How does a small protein hold on to a helical surface where greasy side chains sit among histidines and acids? It has to cover the nonpolar parts without stranding polar groups away from water. That is the problem posed by our target, a DUF1841 family protein from Caldithrix abyssi, and the binder is a 66-residue minibinder. All structures and binding effects here are computed predictions, not laboratory measurements.

Target sequence: MEYNPLVAPHPEEWLELDEMERNTLVREYHERAGVKLPDQTMHATFHVIVENQLAEGLPDVVEALERLQNEGLDRHEAIHAIGSVLLEHIWKTVHAPDEFTETESYLKALRKLTKKSWLKKMKK

Starting binder: RRVREEPIRFDERVPFEEFLEVLADVAIAFGARLDPRAVPPELRGRTISLLELRRIFSGEGLRAAQ

Backbone model:
């Protein structure tokens, strides 16, 4: 199969791939698109994490993707927006592990994510 | 002084110091800006891989953390 962030992969087909195959497919997409990234493998890993959560049908992730697209983001932009929340959560967890509970988890932050809030972060 | 010439390999274990530096750079592409911070004392000398990170945020991993 070939990865294109604008077109959801078939969940069963995606989940059958091993870890490194998924990462390779995403890296190959960015290479074909001619995108220069600070770390291709880490960037691809965040695509894979979000795509895995979507393929597994995690409700908060599926709902966030649908909401962002309804607000006007394309699927690739929506994946980046979700990924931004994931990256912020990882950063906070690493630097303040005792301050985070399930109530302040990644999934709760996704429920608040909108096109507006994401674009506002990019402008600051 | 460290210089990383190639991307982190998916299964490569790297120190948290290096992981967090690369993470901050990658975050810009996703529209996130991560404040620079020192590695917490409890993580110094410890390593992480991108494979581990992926497992933590799987559906199974998220359910287990609740």
């Amino acid at each position: 199969m070939e990865y294109n962030p604008l077109v959801a992969p078939h969940p069963e087909e995606w989940l059958e791939l091993d870890e490194m195959e998924r990462n390779t497919l995403v890296r190959e997409y960015h290479e074909r698109a001619g995108v220069k990234l600070p770390d291709q493998t880490m960037h691809a890993t965040f695509h894979v994490i979000v795509e895995n959560q979507l393929a597994e049908g995690l409700p908060d992730v599926v709902e966030a993707l649908e909401r962002l697209q309804n607000e006007g983001l394309d699927r690739h932009e929506a994946i980046h927006a979700i990924g931004s929340v994931l990256l912020e959560h990882i950063w906070k967890t690493v630097h303040a592990p005792d301050e985070f509970t399930e109530t302040e988890s990644y999934l709760k932050a996704l429920r608040k994510l909108t096109k507006k809030s994401w674009l506002k972060k990019m402008k600051k | 002084r460290r210089v990383r010439e190639e991307p982190i390999r998916f299964d490569e274990r790297v120190p948290f110091e290096e992981f967090l530096e690369v993470l901050a750079d990658v975050a810009i592409a996703f529209g996130a800006r991560l404040d620079p911070r020192a590695v917490p004392p409890e993580l110094r000398g410890r390593t992480i891989s991108l494979l581990e990170l992926r497992r933590i945020f799987s559906g199974e991993g998220l359910r287990a953390a609740q």

Each round mutates the running best, which changes only when a variant beats it. Mutated residues are always the binder's.

## Round 1: R33N+L34I+L50F

In a loop, Arg33 touches the target's Lys124, and Leu34 its Glu88 and Trp91. Leu50, in the second helix, meets target Thr41, Met42 and Thr45. The prediction is a probable impairment. Asn33 makes a backbone hydrogen bond with Glu88, but Ile34 keeps only Trp91 and Phe50 finds no new partners. Binder Val26 also loses packing, so the new shapes may disturb the fit nearby.

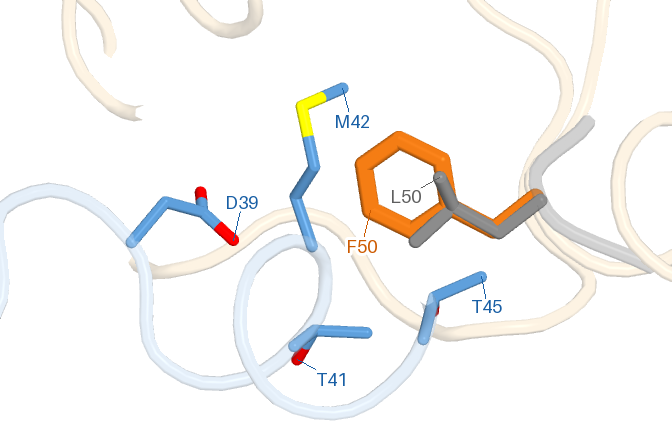
L50F beside target Thr41, Met42 and Thr45, with the old side chain gray, the new one orange and target residues blue. In every panel, a dashed line is a polar contact in that particular model; a bond that most other predictions lack is treated as absent in the text.

## Round 2: D11Q+V26Y+L34M

Asp11 grazes target Met20, Leu34 lies against Glu88 and Trp91, and Val26, in the first helix, meets Met42, His43 and Phe46. The set is a large predicted loss for binding. Gln11 packs against Met20, Met34 swaps Glu88 for Leu87, and Tyr26 hydrogen-bonds to His43. Yet binder Phe30 loses target Phe46, suggesting that the tyrosine crowds its neighbors.

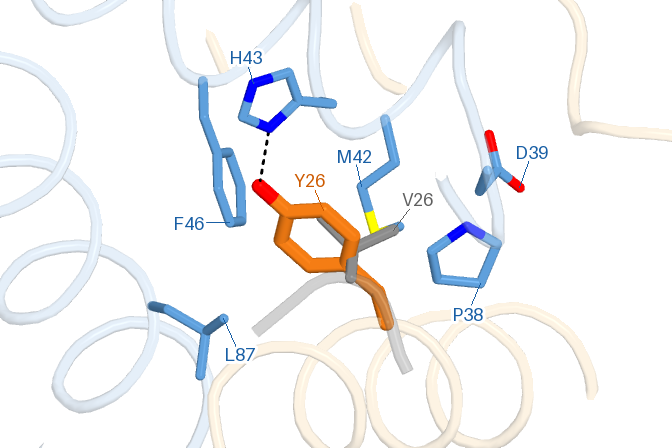
V26Y with target Met42, His43, Phe46 and Leu87.

## Round 3: L43G+F57Y

Loop residue Leu43 touches target Val94, while Phe57, in the second helix, rests on Leu86, His89 and Ile90. In the model, the pair favors binding and becomes the running best. Gly43 gives up Val94, but Tyr57 retains the ring's contacts, reaches target Tyr106 and hydrogen-bonds to His89. A hydroxyl finding a partner beside a greasy patch is a plausible explanation, though neither mutation is tested alone.

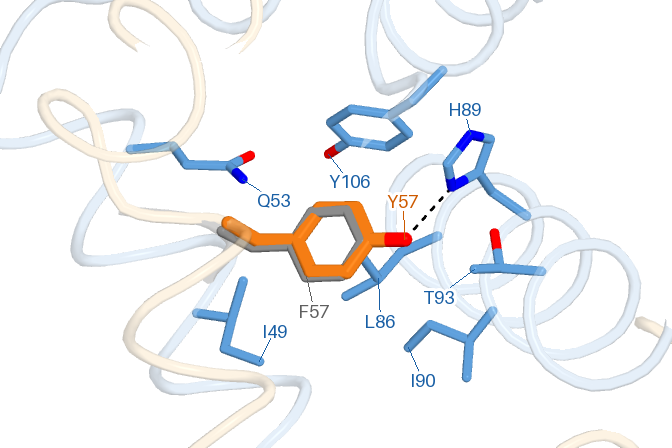
F57Y with target Leu86, His89, Ile90 and Tyr106.

## Round 4: E42K+L62N

Glu42, in a loop, touches target Pro97, and Leu62, in the third helix, touches Thr103. The modelled complex is likely looser than with the running best. Neither replacement holds a steady contact, and the binder adopts a different pose, making the cause hard to localize.

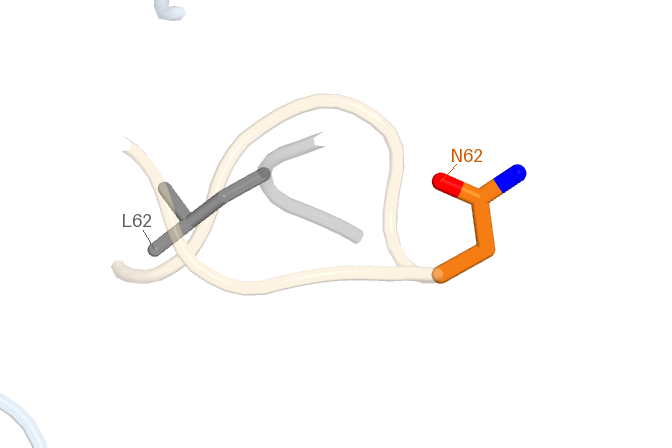
L62N, with the old binder laid onto the new pose and no target residue close enough to draw.

## Round 5: A27V+A38T

Ala27, in the first helix, just brushes target Leu87, as loop residue Ala38 does His95. This variant is predicted to bind far less tightly. No reliable placement on the target emerges, so there are no contacts to interpret. Beta-branched side chains may simply fit poorly where these alanines sit.

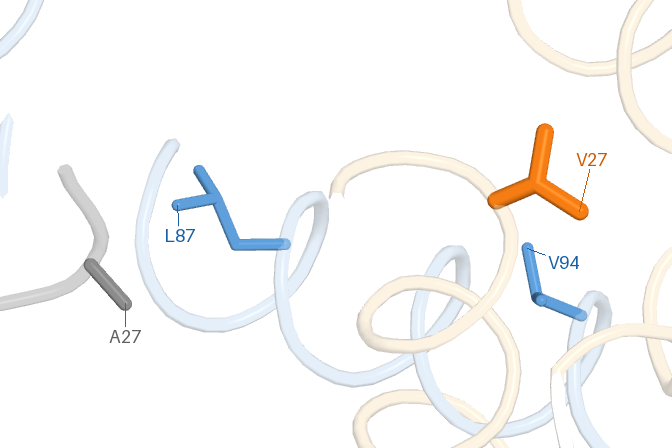
A27V laid onto the earlier design's pose, with target Leu87 and Val94.

## Round 6: E42S+Y57W

Glu42 lies against target Pro97, and Tyr57 combines ring packing with its hydrogen bond to His89. The model returns impaired binding. Ser42 hardly reaches Pro97. Trp57 adds target Thr103 but loses the His89 bond, and the pose shifts. Extra ring area may be a poor trade for a well-placed hydroxyl.

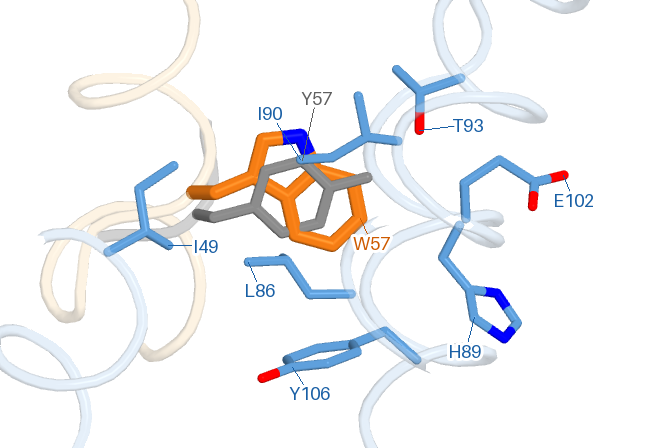
Y57W with target Leu86, His89, Ile90 and Tyr106.

## Round 7: A32V+R54A

Loop residue Ala32 touches target Ser84. Arg54, in the second helix, lies along Ile49 and forms a salt bridge with Glu19. The computed verdict is a probable improvement, and both mutations carry forward. Val32 extends to target Glu88, while Ala54 surrenders the salt bridge. That bridge is evidently dispensable here, perhaps because exposed charges are already well served by water.

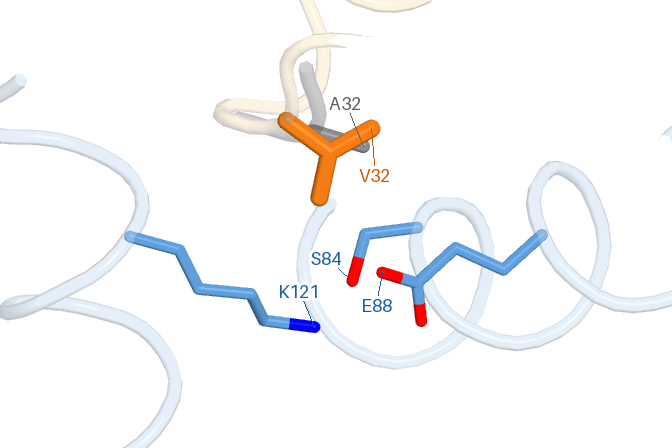
A32V with target Ser84, Glu88 and Lys121.

## Round 8: D25E+A29D+G59A

In the first helix, Asp25 touches target Pro38 and Ala29 makes a backbone hydrogen bond with His80. Gly59, in the third, makes one with Glu56. The trio is a predicted gain for binding and becomes the running best. Glu25 keeps Pro38, Asp29 adds Pro38 and a hydrogen bond to His43, and Ala59 packs against Glu56 and Leu58. Pairing a carboxylate with histidine may help, although the credit cannot be divided.

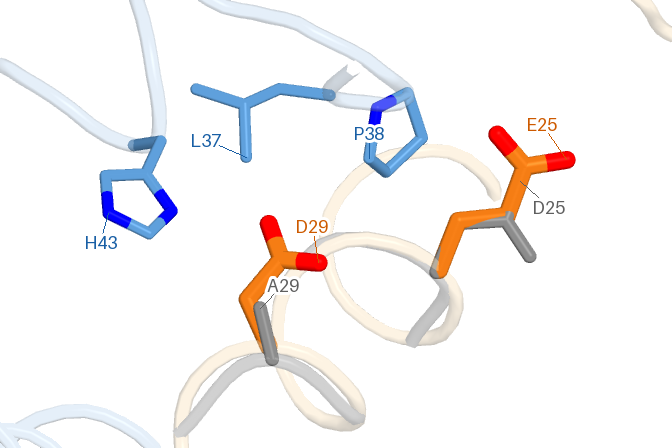
A29D and D25E with target Leu37, Pro38 and His43.

## Round 9: L23G+L34I+P40S

Leu23, in the first helix, nestles among target Met42, Phe46, Leu87 and Trp91. Leu34 touches Glu88 and Trp91, and loop residue Pro40 touches His95. The model says these changes disfavor binding. Ser40 hydrogen-bonds to the His95 backbone, but Ile34 again drops Glu88 and Gly23 loses nearly everything. Glycine probably leaves a hydrophobic cavity and destabilizes the helix.

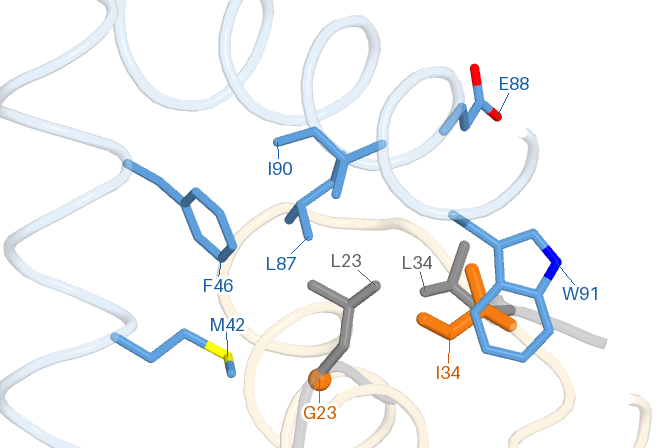
L23G and L34I with target Met42, Phe46, Leu87, Glu88 and Trp91.

## Round 10: I8H+A65V

Loop residue Ile8 packs against target Asp39 and makes backbone hydrogen bonds with it and Thr41. Ala65, near the binder's end, skims Thr103. The predicted complex is likely looser. His8 adds a hydrogen bond to Asp39, and Val65 remains peripheral. Binder Pro7, Phe10 and Leu51 each lose a contact, which may outweigh the new bond.

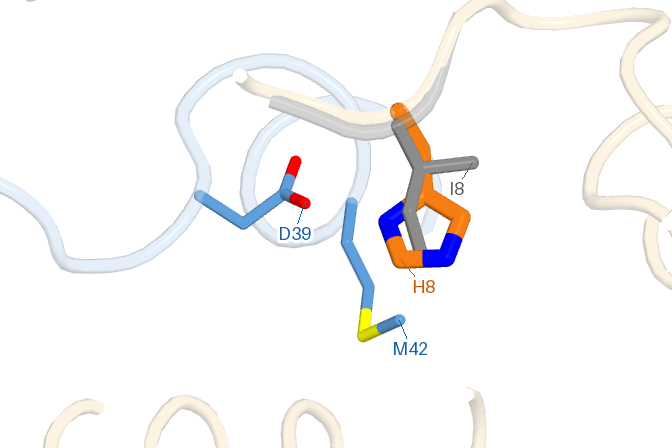
I8H with target Asp39 and Met42.

## Round 11: V26R+F30W

Val26 meets target Met42, His43 and Phe46. One helical turn along, Phe30 sits among His43, Phe46, His80, Gly83, Ser84 and Leu87, with a backbone hydrogen bond to Trp118. This variant is expected to bind less tightly. Arg26 trades His43 and Phe46 for Pro38 and Asp39, while Trp30 gains His47 but loses the Trp118 bond. Like round 2, this hints that position 26 suits a compact side chain.

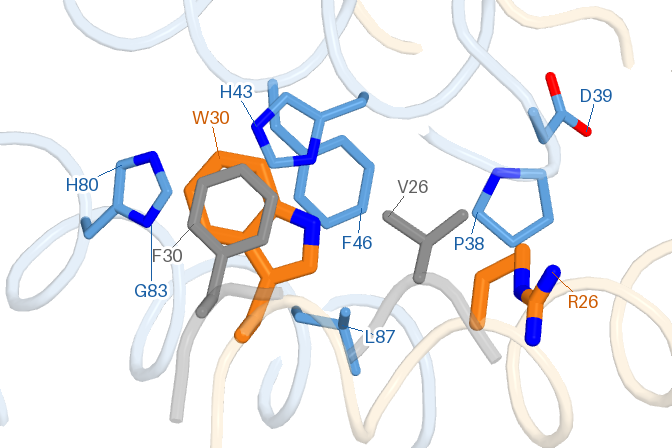
F30W and V26R with target Asp39, His43, Phe46, His80 and Leu87.

## Round 12: F10L+A59G

Loop residue Phe10 covers target Glu19, Met20 and Asn23, while Ala59 touches Glu56 and Leu58. The model returns essentially unaltered binding, so the running best stays. Leu10 keeps the same partners, and Gly59 makes only faint contact. Neither the ring nor the methyl group seems essential.

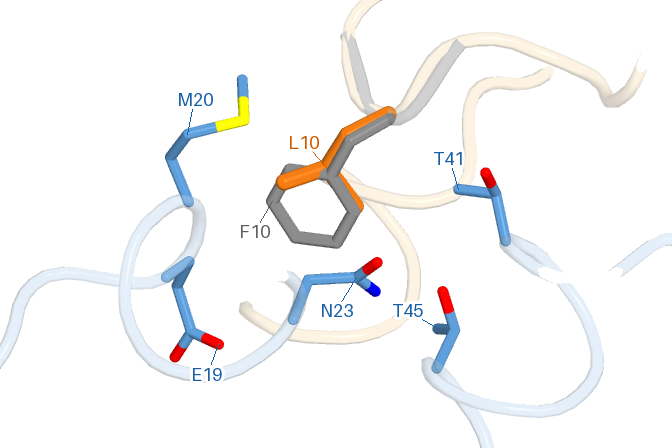
F10L with target Glu19, Met20 and Asn23.

## Round 13: E5A+G43L+E60A

Glu5 and Glu60 have no lasting target contacts, and Gly43 only grazes Pro97. The prediction is a probable wash, and nothing carries forward. Both alanines stay clear of the target, while Leu43 recovers Val94. Restoring leucine with little apparent effect points toward Tyr57 as the useful change in round 3.

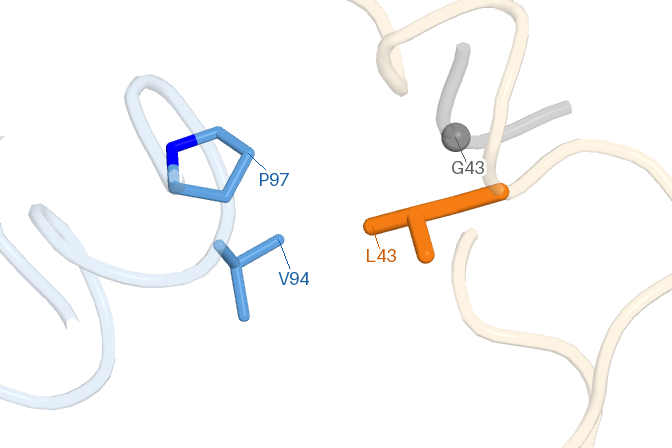
G43L with target Val94 and Pro97.

## Round 14: D11W+L23F+F30N

Asp11 brushes target Met20, while Leu23 and Phe30 share the hydrophobic surface around Phe46 and Leu87. The combination is a large computed loss. Trp11 packs against Met20 and Phe23 adds Ile90, but Asn30 has only Leu87 and a hydrogen bond to His80. A small amide probably cannot fill the space that the ring occupied.

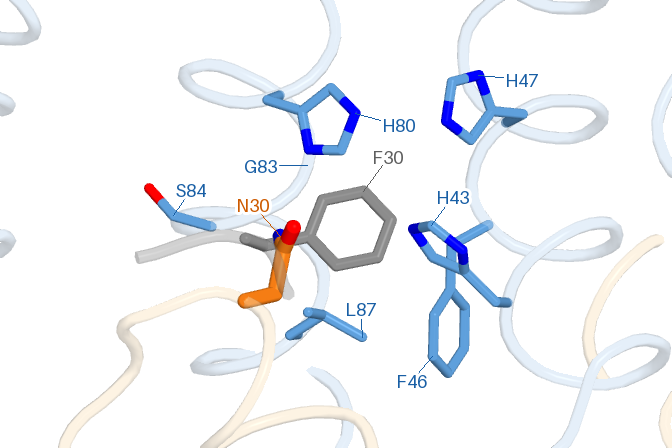
F30N with target His43, Phe46, His80, Ser84 and Leu87.

## Round 15: F10V+E60T+L62M

Phe10 covers target Glu19, Met20 and Asn23, Glu60 has no steady partner, and Leu62 touches Thr103. The predicted influence is neutral, leaving the running best in place. Val10 loses Glu19, Thr60 remains unengaged, and Met62 extends to target Tyr106 and Leu107. These margins appear to accept several nonpolar shapes.

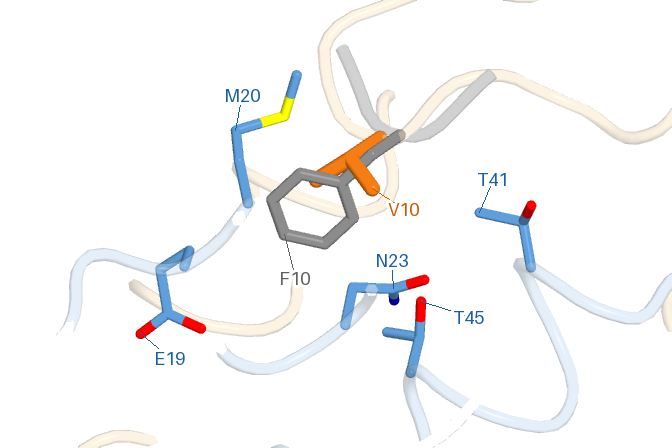
F10V with target Glu19, Met20 and Asn23.

## Round 16: P7L+V22T+Y57R

Loop residue Pro7 touches target Gln40, Val22 in the first helix meets Asp39 and Met42, and Tyr57 lies across Leu86, His89, Ile90 and Tyr106. The modelled complex is likely much looser. Leu7 leaves Gln40, while Thr22 keeps its partners. Arg57 retains Leu86 and gains Ile49, but loses the His89 bond and a backbone bond with Gln53. A flexible, charged chain seems poorly matched to this largely nonpolar patch.

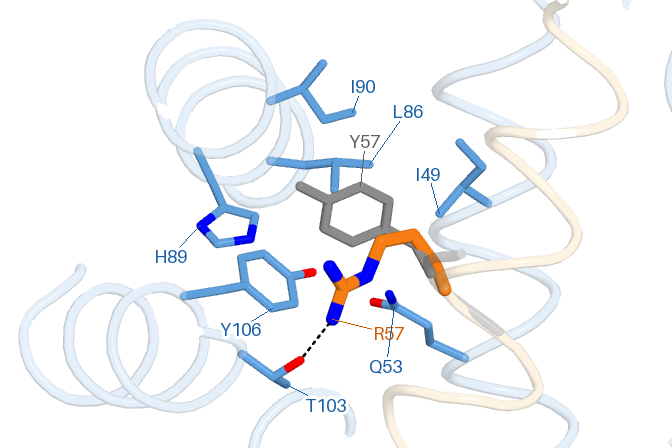
Y57R with target Ile49, Gln53, Leu86, His89 and Ile90.

## Round 17: P7Y+R37I+L50F

Pro7 touches target Gln40, loop residue Arg37 packs against His95 with a backbone hydrogen bond, and Leu50 meets Thr41, Met42 and Thr45. This variant is predicted to bind less tightly. Tyr7 makes only glancing contacts, Ile37 gains Trp91 but loses the His95 bond, and Phe50 again adds nothing. Weakened loop anchoring may be responsible.

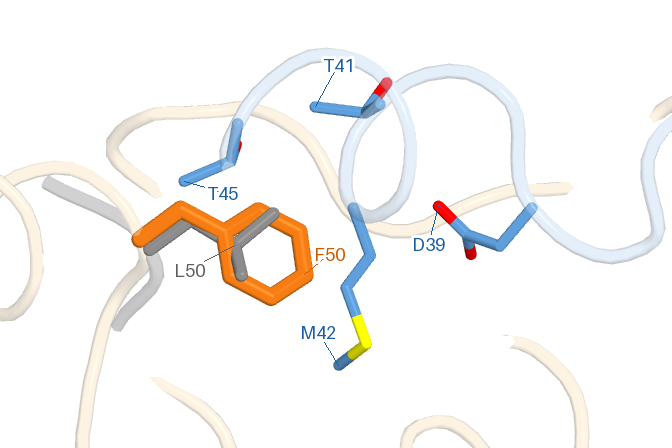
L50F with target Asp39, Thr41, Met42 and Thr45.

## What the target wants

The overall best is the round 8 design, carrying D25E+A29D+A32V+L43G+R54A+F57Y+G59A. It is predicted to bind far better than the start, with a confidently modelled interface.

Final binder: RRVREEPIRFDERVPFEEFLEVLAEVAIDFGVRLDPRAVPPEGRGRTISLLELARIYSAEGLRAAQ

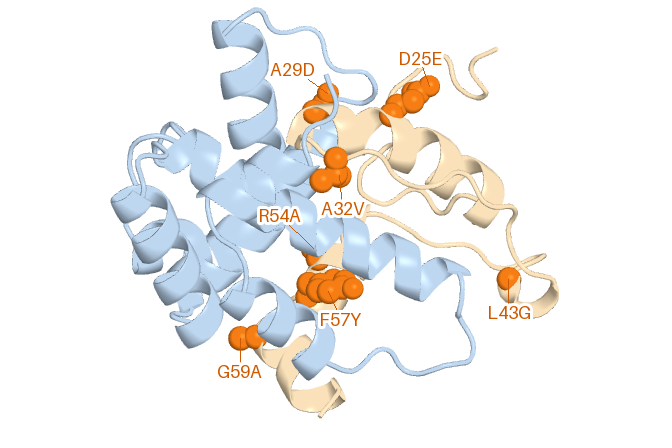
The final complex, with the target pale blue, the binder pale orange and side chains that differ from the start as orange spheres.

The predictions favor a closely fitted hydrophobic core: binder Leu23, compact Val26 and aromatic Phe30 against the target surface formed by Met42, Phe46, Leu87 and Trp91, flanked by leucines at binder positions 34 and 50. They also favor hydrogen-bond partners for the target's histidines, with binder Tyr57 meeting His89 and Asp29 meeting His43. Binder positions 10, 43 and 59 look more forgiving, and the salt bridge to target Glu19 looks optional.

Because mutations came in groups, the warnings are inferences. The predictions argue against hollowing out binder positions 23 or 30, enlarging 26, branching the alanines at 27 and 38 together, or replacing Tyr57 with tryptophan or arginine. On this surface, a new contact seems worthwhile mainly when the surrounding packing survives.